The target is a DUF2577 domain-containing protein from Bacillaceae, possibly a single domain of the full protein. Its binding site combines strands bearing mostly hydrophobic side chains with loops that include an acidic stretch.

Target sequence: MRHVPGEKSDPFSDFAKMIKKTGHNKDVTLAFGIVTKTDPLTVKLDDTGLETSTLVPLGHLLPAYYPAHIIFNDSLGQREASIMIDNELDQNDRVAVIYDDTDNKITGFILDKVEV

The binder is a 125-residue nanobody, which starts as: DVQLVESGGGLVQPGGSLRLSCAASGFTFSSKVMGWFRQAPGKEREFIGAISRRYGVPYYAISERGRFTISRDNSKNTLYLQMNSLRPEDTAVYYCAAARNRNIFTDLEDNIEYWGQGTLVTVSS

This is the structural model for those sequences.
């Protein structure tokens, strides 16, 4: 017999379950790597030496387009222009990644370029 | 020796389509942002659009409301312009252009390092 009035939703057991769920984190690896090719986009991971093309670059590593005012030190002064800033990854870029290799599959993201 | 050679121009009727090509040599094509300009008779050269180096993400001038598609094939060192629903006002010489800066493209001609010789597109009945 294991009953106390109200124990079907025992507050201590509910609290323990919440802490377990709240404390659980999916195991991901923070790593560095180097871009070895760009078609398909491929990274060699420093921690394993494995190459993978399954990492997804975050959005700021895509080109972006901006309207701009460009100021010239000449008689024309300012001009309006459109600017593309192309932050796409190149071969030999060093990158920071997060990934999960559960079930022998590498999945994850390329976070950013890093300086070496 | 750097060359940009446009082809695919010609006479087309209103409503027709053309695909322009620009064959590049003498530089690392995949490291350059590429673009298209055009110049109608008696007018200033006009920016059409540009495309990013690796992933092929295009940007179009506001005036080109969806009729034109820019693409590139880095394995063939070739830039493309697909033009649909052509109108007489699209009559112009079309120019391939390579940006001076690696990571930055502007629609100002001062930012262009290499120009092609141009290919004439005439839209007329």
């Amino acid at each position: 017999m294991r009953h106390v009035p109200g124990e079907k939703s025992d507050p201590f057991s509910d609290f323990a379950k919440m802490i377990k769920k709240t404390g659980h984190n999916k195991d991901v690896t923070l790593a560095f790597g180097i871009v070895t090719k760009t078609d398909p986009l491929t990274v060699k991971l420093d921690d394993t030496g494995l190459e993978t093309s399954t990492l997804v670059p975050l959005g700021h590593l895509l080109p972006a387009y901006y309207p701009a005012h460009i100021i010239f030190n000449d008689s024309l002064g300012q001009r309006e222009a459109s600017i593309m800033i192309d932050n796409e990854l190149d071969q030999n870029d060093r990158v920071a990644v997060i990934y999960d290799d559960t079930d022998n599959k590498i999945t994850g993201f390329i976070l950013d370029k890093v300086e070496v | 020796d750097v060359q940009l050679v446009e082809s695919g121009g010609g006479l087309v009727q209103p409503g027709g389509s053309l695909r322009l090509s620009c064959a590049a040599s003498g530089f690392t094509f995949s490291s350059k942002v590429m673009g298209w300009f055009r110049q109608a008779p008696g007018k200033e050269r006009e920016f059409i659009g540009a495309i990013s180096r690796r992933y092929g993400v295009p940007y179009y001038a506001i005036s080109e409301r969806g009729r034109f598609t820019i693409s590139r094939d880095n394995s063939k060192n070739t830039l493309y312009l697909q033009m649909n629903s052509l109108r007489p006002e699209d009559t112009a010489v079309y120019y391939c252009a390579a940006a001076r800066n690696r990571n930055i493209f502007t629609d100002l001609e001062d930012n262009i390092e290499y120009w092609g010789q141009g290919t004439l597109v005439t839209v007329s009945s």

All structures and outcomes here are computed rather than measured, so every effect on binding is a prediction.

At the start, the binder's CDR2 loop places Arg53 and Arg54 against the target's acidic loop of Asp86, Glu88 and Asp90. CDR3 runs along the target, pairing its backbone with Ser82, Met84 and Asp86. Each design is built from the best one so far, called the parent, and compared with it.

Val33→Ile, Pro58→Ala and Arg102→Lys together give what is predicted to be a better binder than the parent. In CDR1, Ile33 keeps valine's contact with target Asp86 but loses Met84. Ala58 gives up a faint contact with target Tyr65, and Lys102 preserves the salt bridge to Asp90. Binder Arg53 also gains a salt bridge to Glu88, which may outweigh hydrogen bonds lost elsewhere in CDR2. No single substitution can be credited, and all three carry forward.

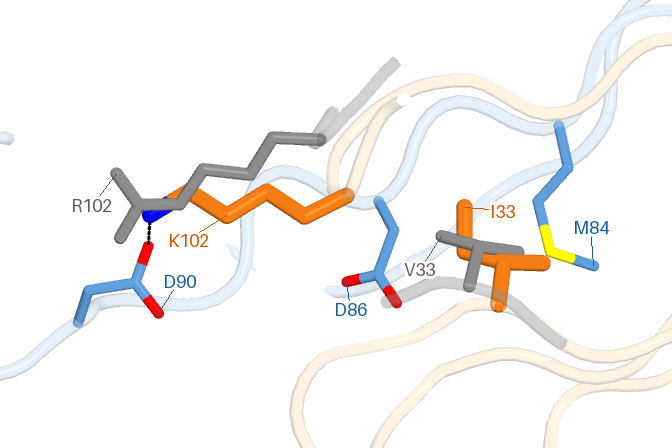
Val33→Ile and Arg102→Lys near target Met84, Asp86 and Asp90, with old side chains gray, new ones orange and target residues blue. Each close-up shows one of several predicted models, with close polar atoms joined by dashes; the text follows the consensus of the predictions, so the two can differ.

Per the model, combining Lys102→Asp, Asn103→Tyr and Leu108→Thr in CDR3 probably lowers affinity. Asp102 forfeits the salt bridge to target Asp90. Tyr103 lies against Ile83 and Ile85 instead of hydrogen bonding to Asp86, and the backbone pairing slips by one binder residue. Thr108 only grazes target Phe72, where leucine covers Ile70, Phe72 and Arg79. Any of these changes could be responsible, and the parent stays.

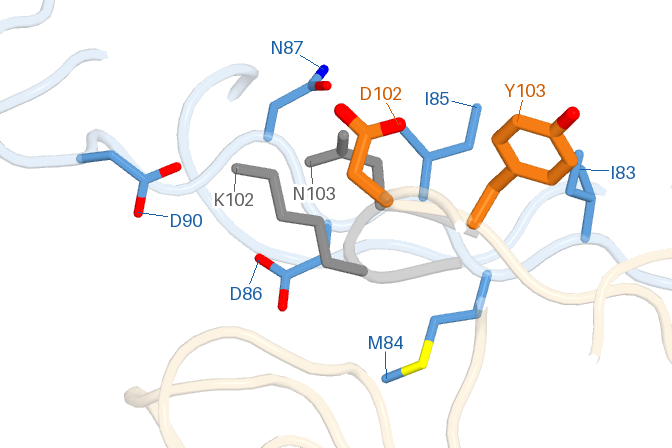
Asn103→Tyr and Lys102→Asp beside target Ile83 through Asn87 and Asp90.

Predicted binding strength for the Ile104→Leu design seems level with the parent's. Both isomers make only glancing contact from CDR3 to target Ile83, Met84 and Ile85, so moving the side chain's branch point presumably matters little. Ile104 is retained.

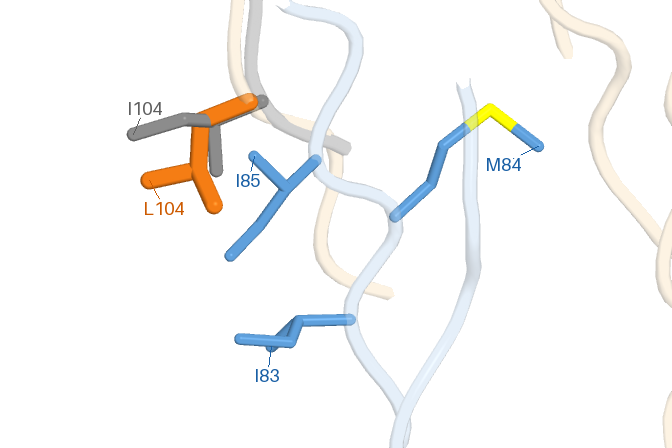
Ile104→Leu beside target Ile83, Met84 and Ile85.

After Ile104→Val, modelled binding remains comparable. The shorter side chain settles against target Ile85, while binder Tyr55 loses its backbone hydrogen bond to Glu88. Position 104 appears to accept these aliphatic residues about equally, and the parent is unchanged.

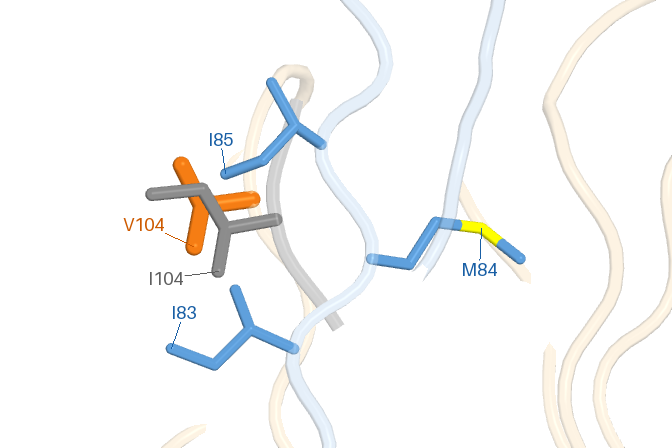
Ile104→Val beside target Ile83, Met84 and Ile85.

The combined Ile33→His, Arg53→Leu and Leu108→Trp change is predicted to hurt binding severely. The model cannot place this binder reliably, so there are no new contacts to read. Leucine cannot replace Arg53's salt bridges to target Asp86, Glu88 and Asp90, a plausible cause, although the rings introduced at 33 and 108 may also fit poorly. The design is dropped.

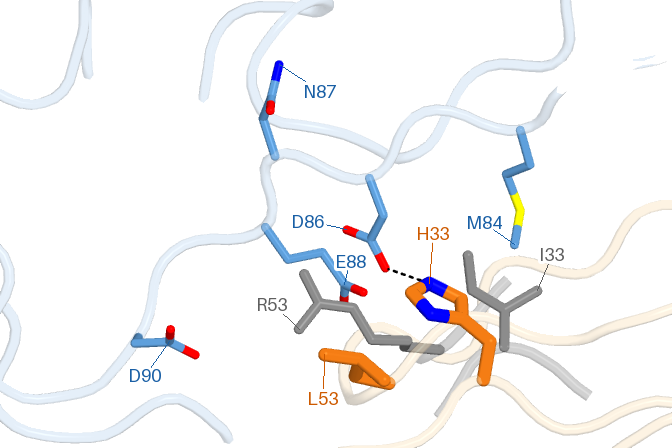
Arg53→Leu and Ile33→His with target Met84, Asp86, Glu88 and Asp90.

Arg53→Lys with Asp107→Pro is computed to be affinity-enhancing. Lys53 keeps the salt bridge to target Asp90 and loses those to Asp86 and Glu88, yet still rests against both and hydrogen bonds to them through its backbone. In CDR3, Pro107 trades a salt bridge with target Arg79 for nonpolar contact with Ala81, and its ring may stiffen the loop. Binder Tyr59 also gains contact with Ile83 and a hydrogen bond to the Ser82 backbone. A design can thus lose salt bridges and still fare better. Both substitutions enter the parent.

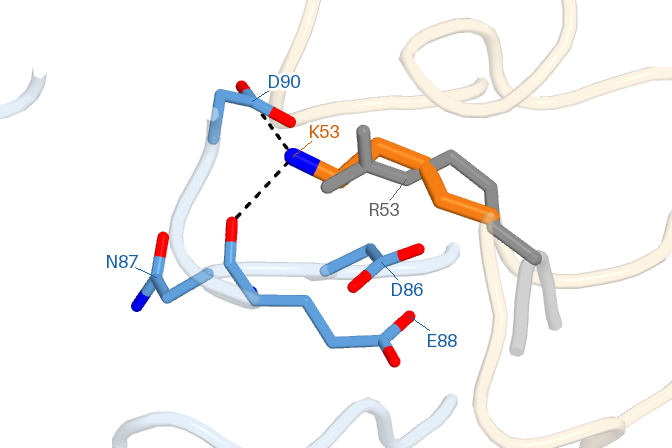
Arg53→Lys beside target Asp86, Asn87, Glu88 and Asp90.

Ile33→Val, Lys53→Arg and Asn103→Ile yield what is expected to be a far poorer binder than the parent. The first two restore starting residues, and both still engage target Asp86. Ile103, however, loses asparagine's hydrogen bonds to Asp86 and merely brushes Ile83, Met84 and Ile85. That loss is a reasonable suspect, though binder Tyr59 also gives up its recent gains. Nothing carries forward.

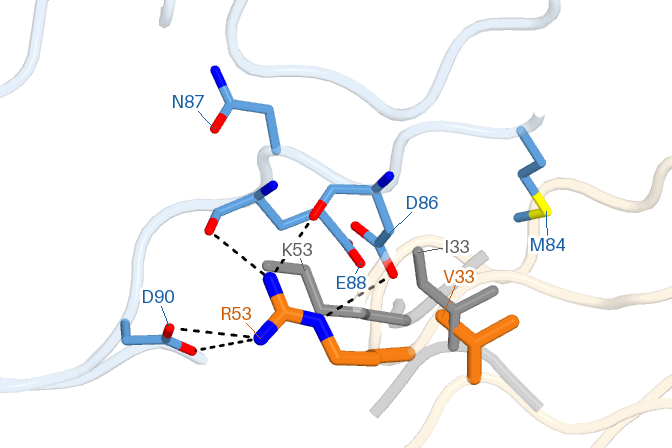
Lys53→Arg and Ile33→Val near target Met84, Asp86, Glu88 and Asp90.

According to the model, Lys53→Arg with Val57→Lys probably lowers affinity. Arginine regains a salt bridge to target Asp86. Lys57 hydrogen bonds to the backbone of target Pro63 but loses valine's contact with Tyr65, and binder Arg54 and Tyr59 lose packing against Glu88 and Ile83, respectively. The added polar contacts apparently fail to repay the looser fit, so the parent stands.

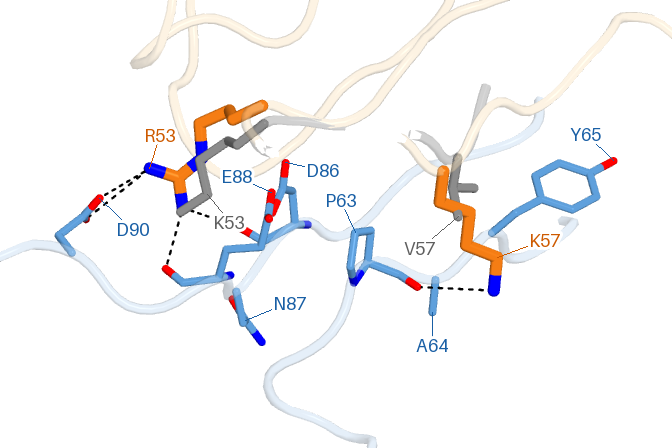
Lys53→Arg and Val57→Lys with target Pro63, Tyr65, Asp86, Glu88 and Asp90.

For the Pro107→Val design, computed binding strength seems lower than for the parent. Valine scarcely reaches target Ala81, and binder Ser52 and Tyr59 lose their respective contacts with Met84 and Ile83. Since valine is also nonpolar, this lone substitution suggests that proline's shape or backbone restraint matters. Pro107 stays.

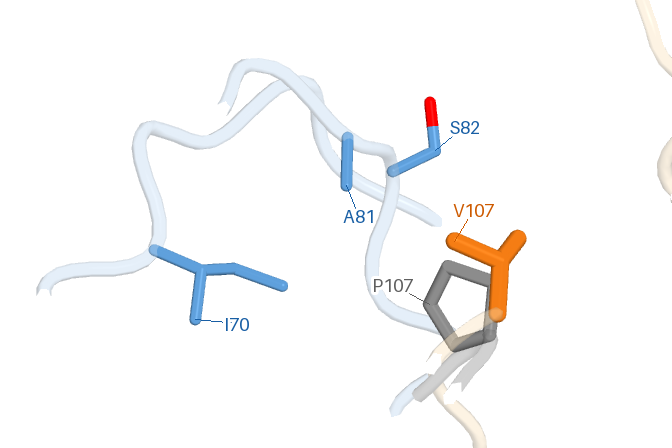
Pro107→Val beside target Ile70, Ala81 and Ser82.

After Lys53→Asn, Ala58→Met and Asn103→Gly, predicted binding deteriorates sharply, and no dependable bound arrangement emerges. The substitutions remove the charge facing target Asp90, add bulk near Tyr65 and delete a side chain that bonds to the Asp86 backbone. Their effects cannot be separated, and all are discarded.

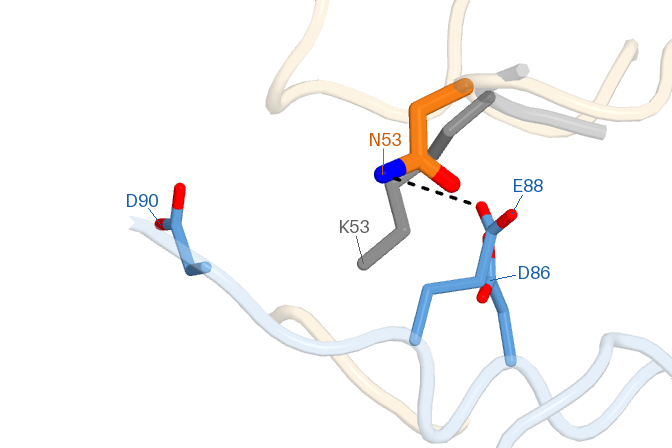
Lys53→Asn with target Asp86, Glu88 and Asp90.

The Ile51→Met and Ser52→Leu pair greatly hurts modelled binding, leaving the binder's position on the target uncertain. In the parent's CDR2, Ile51 only skims target Met84, while Ser52 nestles against Pro63 and Met84. Leucine may be too large for that space, though methionine could also disturb the loop. The parent is kept.

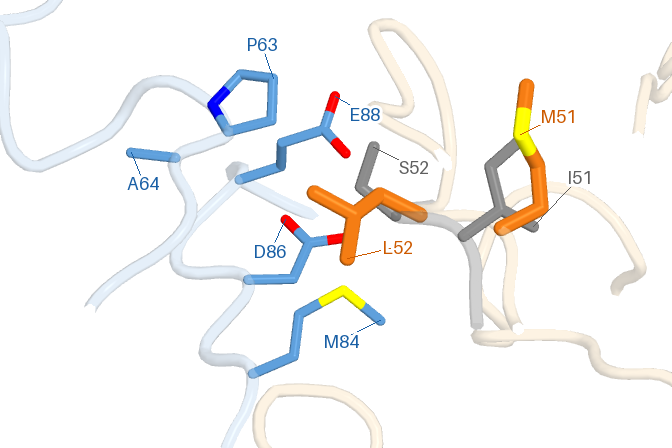
Ser52→Leu and Ile51→Met with target Pro63, Met84, Asp86 and Glu88.

Ile33→Val with Lys53→Glu is predicted to be strongly affinity-reducing. There is no trustworthy complex to inspect, but glutamate would bring a negative charge to target Asp86, Glu88 and Asp90. Because Val33 is compatible with a bound arrangement in earlier designs, repulsion at 53 is the likelier explanation. Neither substitution is adopted.

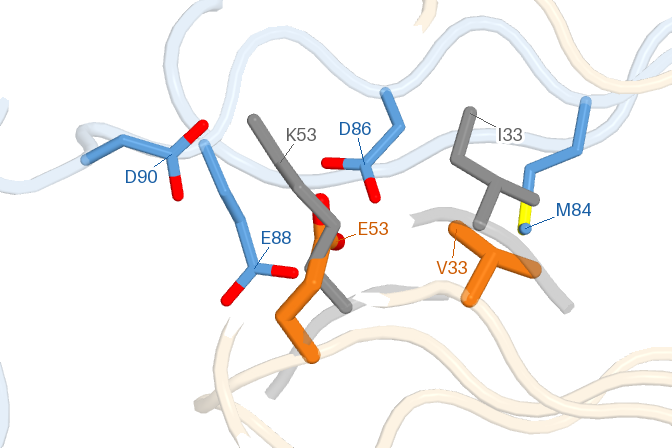
Lys53→Glu and Ile33→Val with target Met84, Asp86, Glu88 and Asp90.

Asn103→Gly alone makes a likely poorer binder than the parent, by the model's estimate. Glycine maintains the backbone pairing with target Asp86 but has no side chain to supply asparagine's additional hydrogen bond. This points to a contribution from the amide itself, although glycine's flexibility may add to the cost. Asn103 remains.

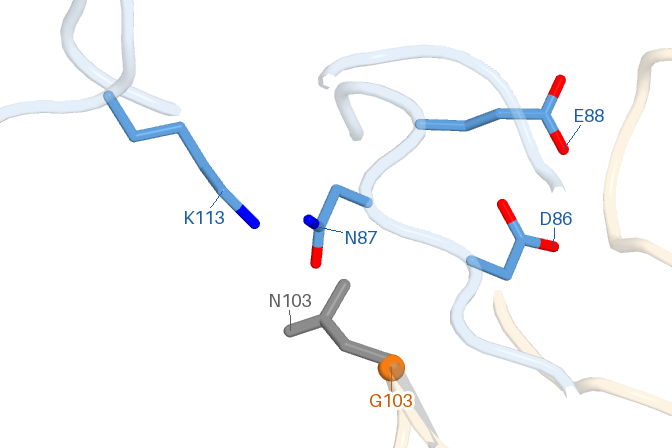
Asn103→Gly near target Asp86, Asn87, Glu88 and Lys113.

Per the model, Tyr59→Leu probably boosts affinity. This CDR2 leucine meets the same target residues as tyrosine, namely Tyr65, Ser82, Ile83 and Met84, without the hydrogen bond to the Ser82 backbone. A compact aliphatic group may suit this largely nonpolar patch better. Binder Pro107 also shifts from Ala81 to Phe72, while framework Glu44 comes near the like-charged target Asp74. This design becomes the parent.

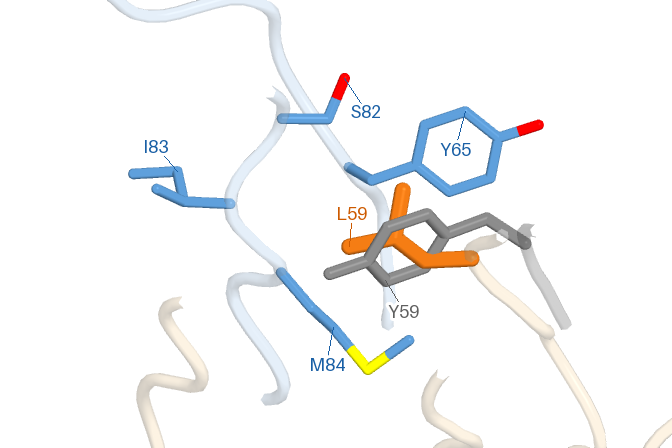
Tyr59→Leu beside target Tyr65, Ser82, Ile83 and Met84.

With Ala50→Ser and Ile51→Pro, predicted binding strength seems far lower than for the parent. Both positions touch the target only lightly before and after, so their own contacts explain little. Proline may distort the backbone leading into the CDR2 loop: binder residues 58 and 59 gain backbone hydrogen bonds to target Tyr65, while Lys53 loses its bond to the Glu88 backbone and Ile33 leaves Asp86. The pair is set aside.

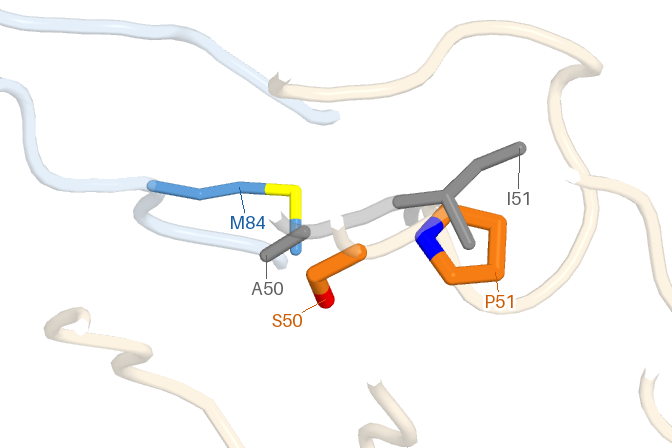
Ala50→Ser and Ile51→Pro near target Met84.

After Ser52→Asp, computed binding deteriorates greatly. Aspartate still contacts target Pro63 and Met84, but its charge now lies close to Asp86 and Glu88, and binder Arg54 switches its salt bridge from Asp90 to Glu88. Repulsion is the natural inference. Together with the earlier design containing Leu52, this suggests a position suited to a small, uncharged residue. Ser52 is retained.

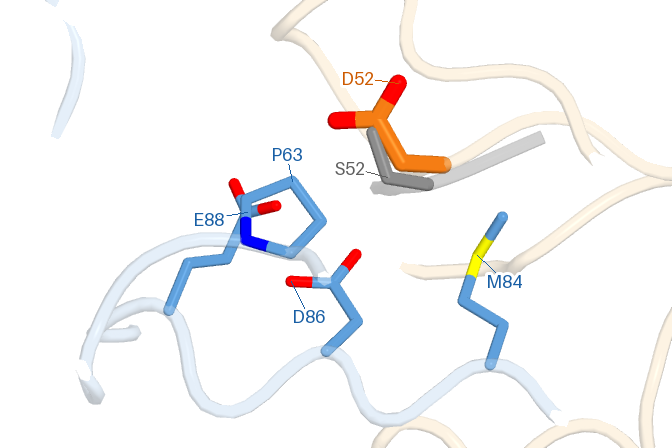
Ser52→Asp beside target Pro63, Met84, Asp86 and Glu88.

The Lys53→Arg and Val57→Lys change, now made in the Leu59 parent, is expected to hurt binding severely. Arg53 again adds a salt bridge to target Asp86, but its backbone no longer bonds to Glu88. Lys57 keeps contact with both Pro63 and Tyr65 this time, so losing Tyr65 cannot explain both results. Common to both is binder Arg54's lost packing against Glu88, and here Pro107 also leaves Phe72. The contacts do not clearly account for the larger penalty, and the parent stays.

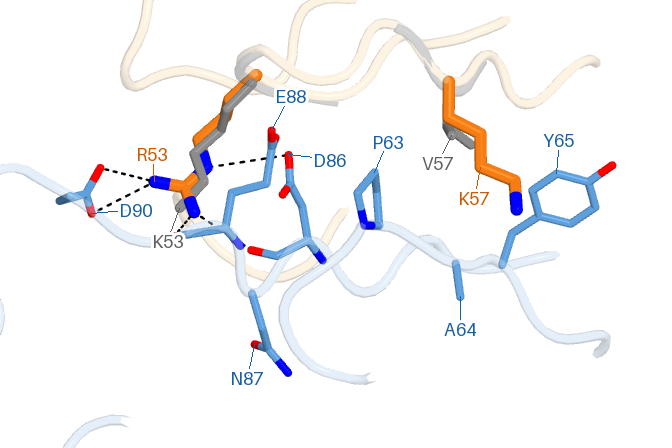
Lys53→Arg and Val57→Lys near target Pro63, Tyr65, Asp86, Glu88 and Asp90.

The best design overall carries Val33→Ile, Arg53→Lys, Pro58→Ala, Tyr59→Leu, Arg102→Lys and Asp107→Pro. It is predicted to bind far better than the starting nanobody, with moderate confidence in the modelled interface.

Final sequence: DVQLVESGGGLVQPGGSLRLSCAASGFTFSSKIMGWFRQAPGKEREFIGAISKRYGVALYAISERGRFTISRDNSKNTLYLQMNSLRPEDTAVYYCAAARNKNIFTPLEDNIEYWGQGTLVTVSS

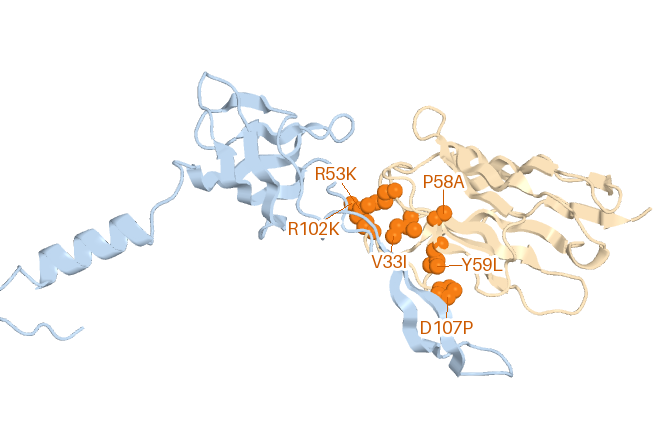
The whole final complex, with the target pale blue, the binder pale orange and side chains that differ from the start as orange spheres.

Against this target, the predictions favor a CDR2 that meets the acidic loop with positive charge and backbone hydrogen bonds. Binder Lys53 and Arg54 both pair with target Asp90 and bond to Glu88. Designs with lysine at 53 fare better than those with arginine, although that exchange is never made alone. Nearby, the favored residues are a small, neutral serine at 52, valine at 57 against target Pro63 and Tyr65, and leucine at 59 over Tyr65, Ile83 and Met84.

In CDR3, the predictions favor backbone pairing of binder residues 103 and 105 with target Asp86 and Met84, reinforced by the Asn103 side chain. Pro107 and Leu108 cover target Ile70 and Phe72, while position 104 accepts isoleucine, leucine or valine. The models argue against negative charge near the acidic loop and against replacing Asn103 or Pro107. On the less direct evidence of combined substitutions, they also disfavor losing the positive charge at 53, bulk at 52, lysine at 57 and proline at 51.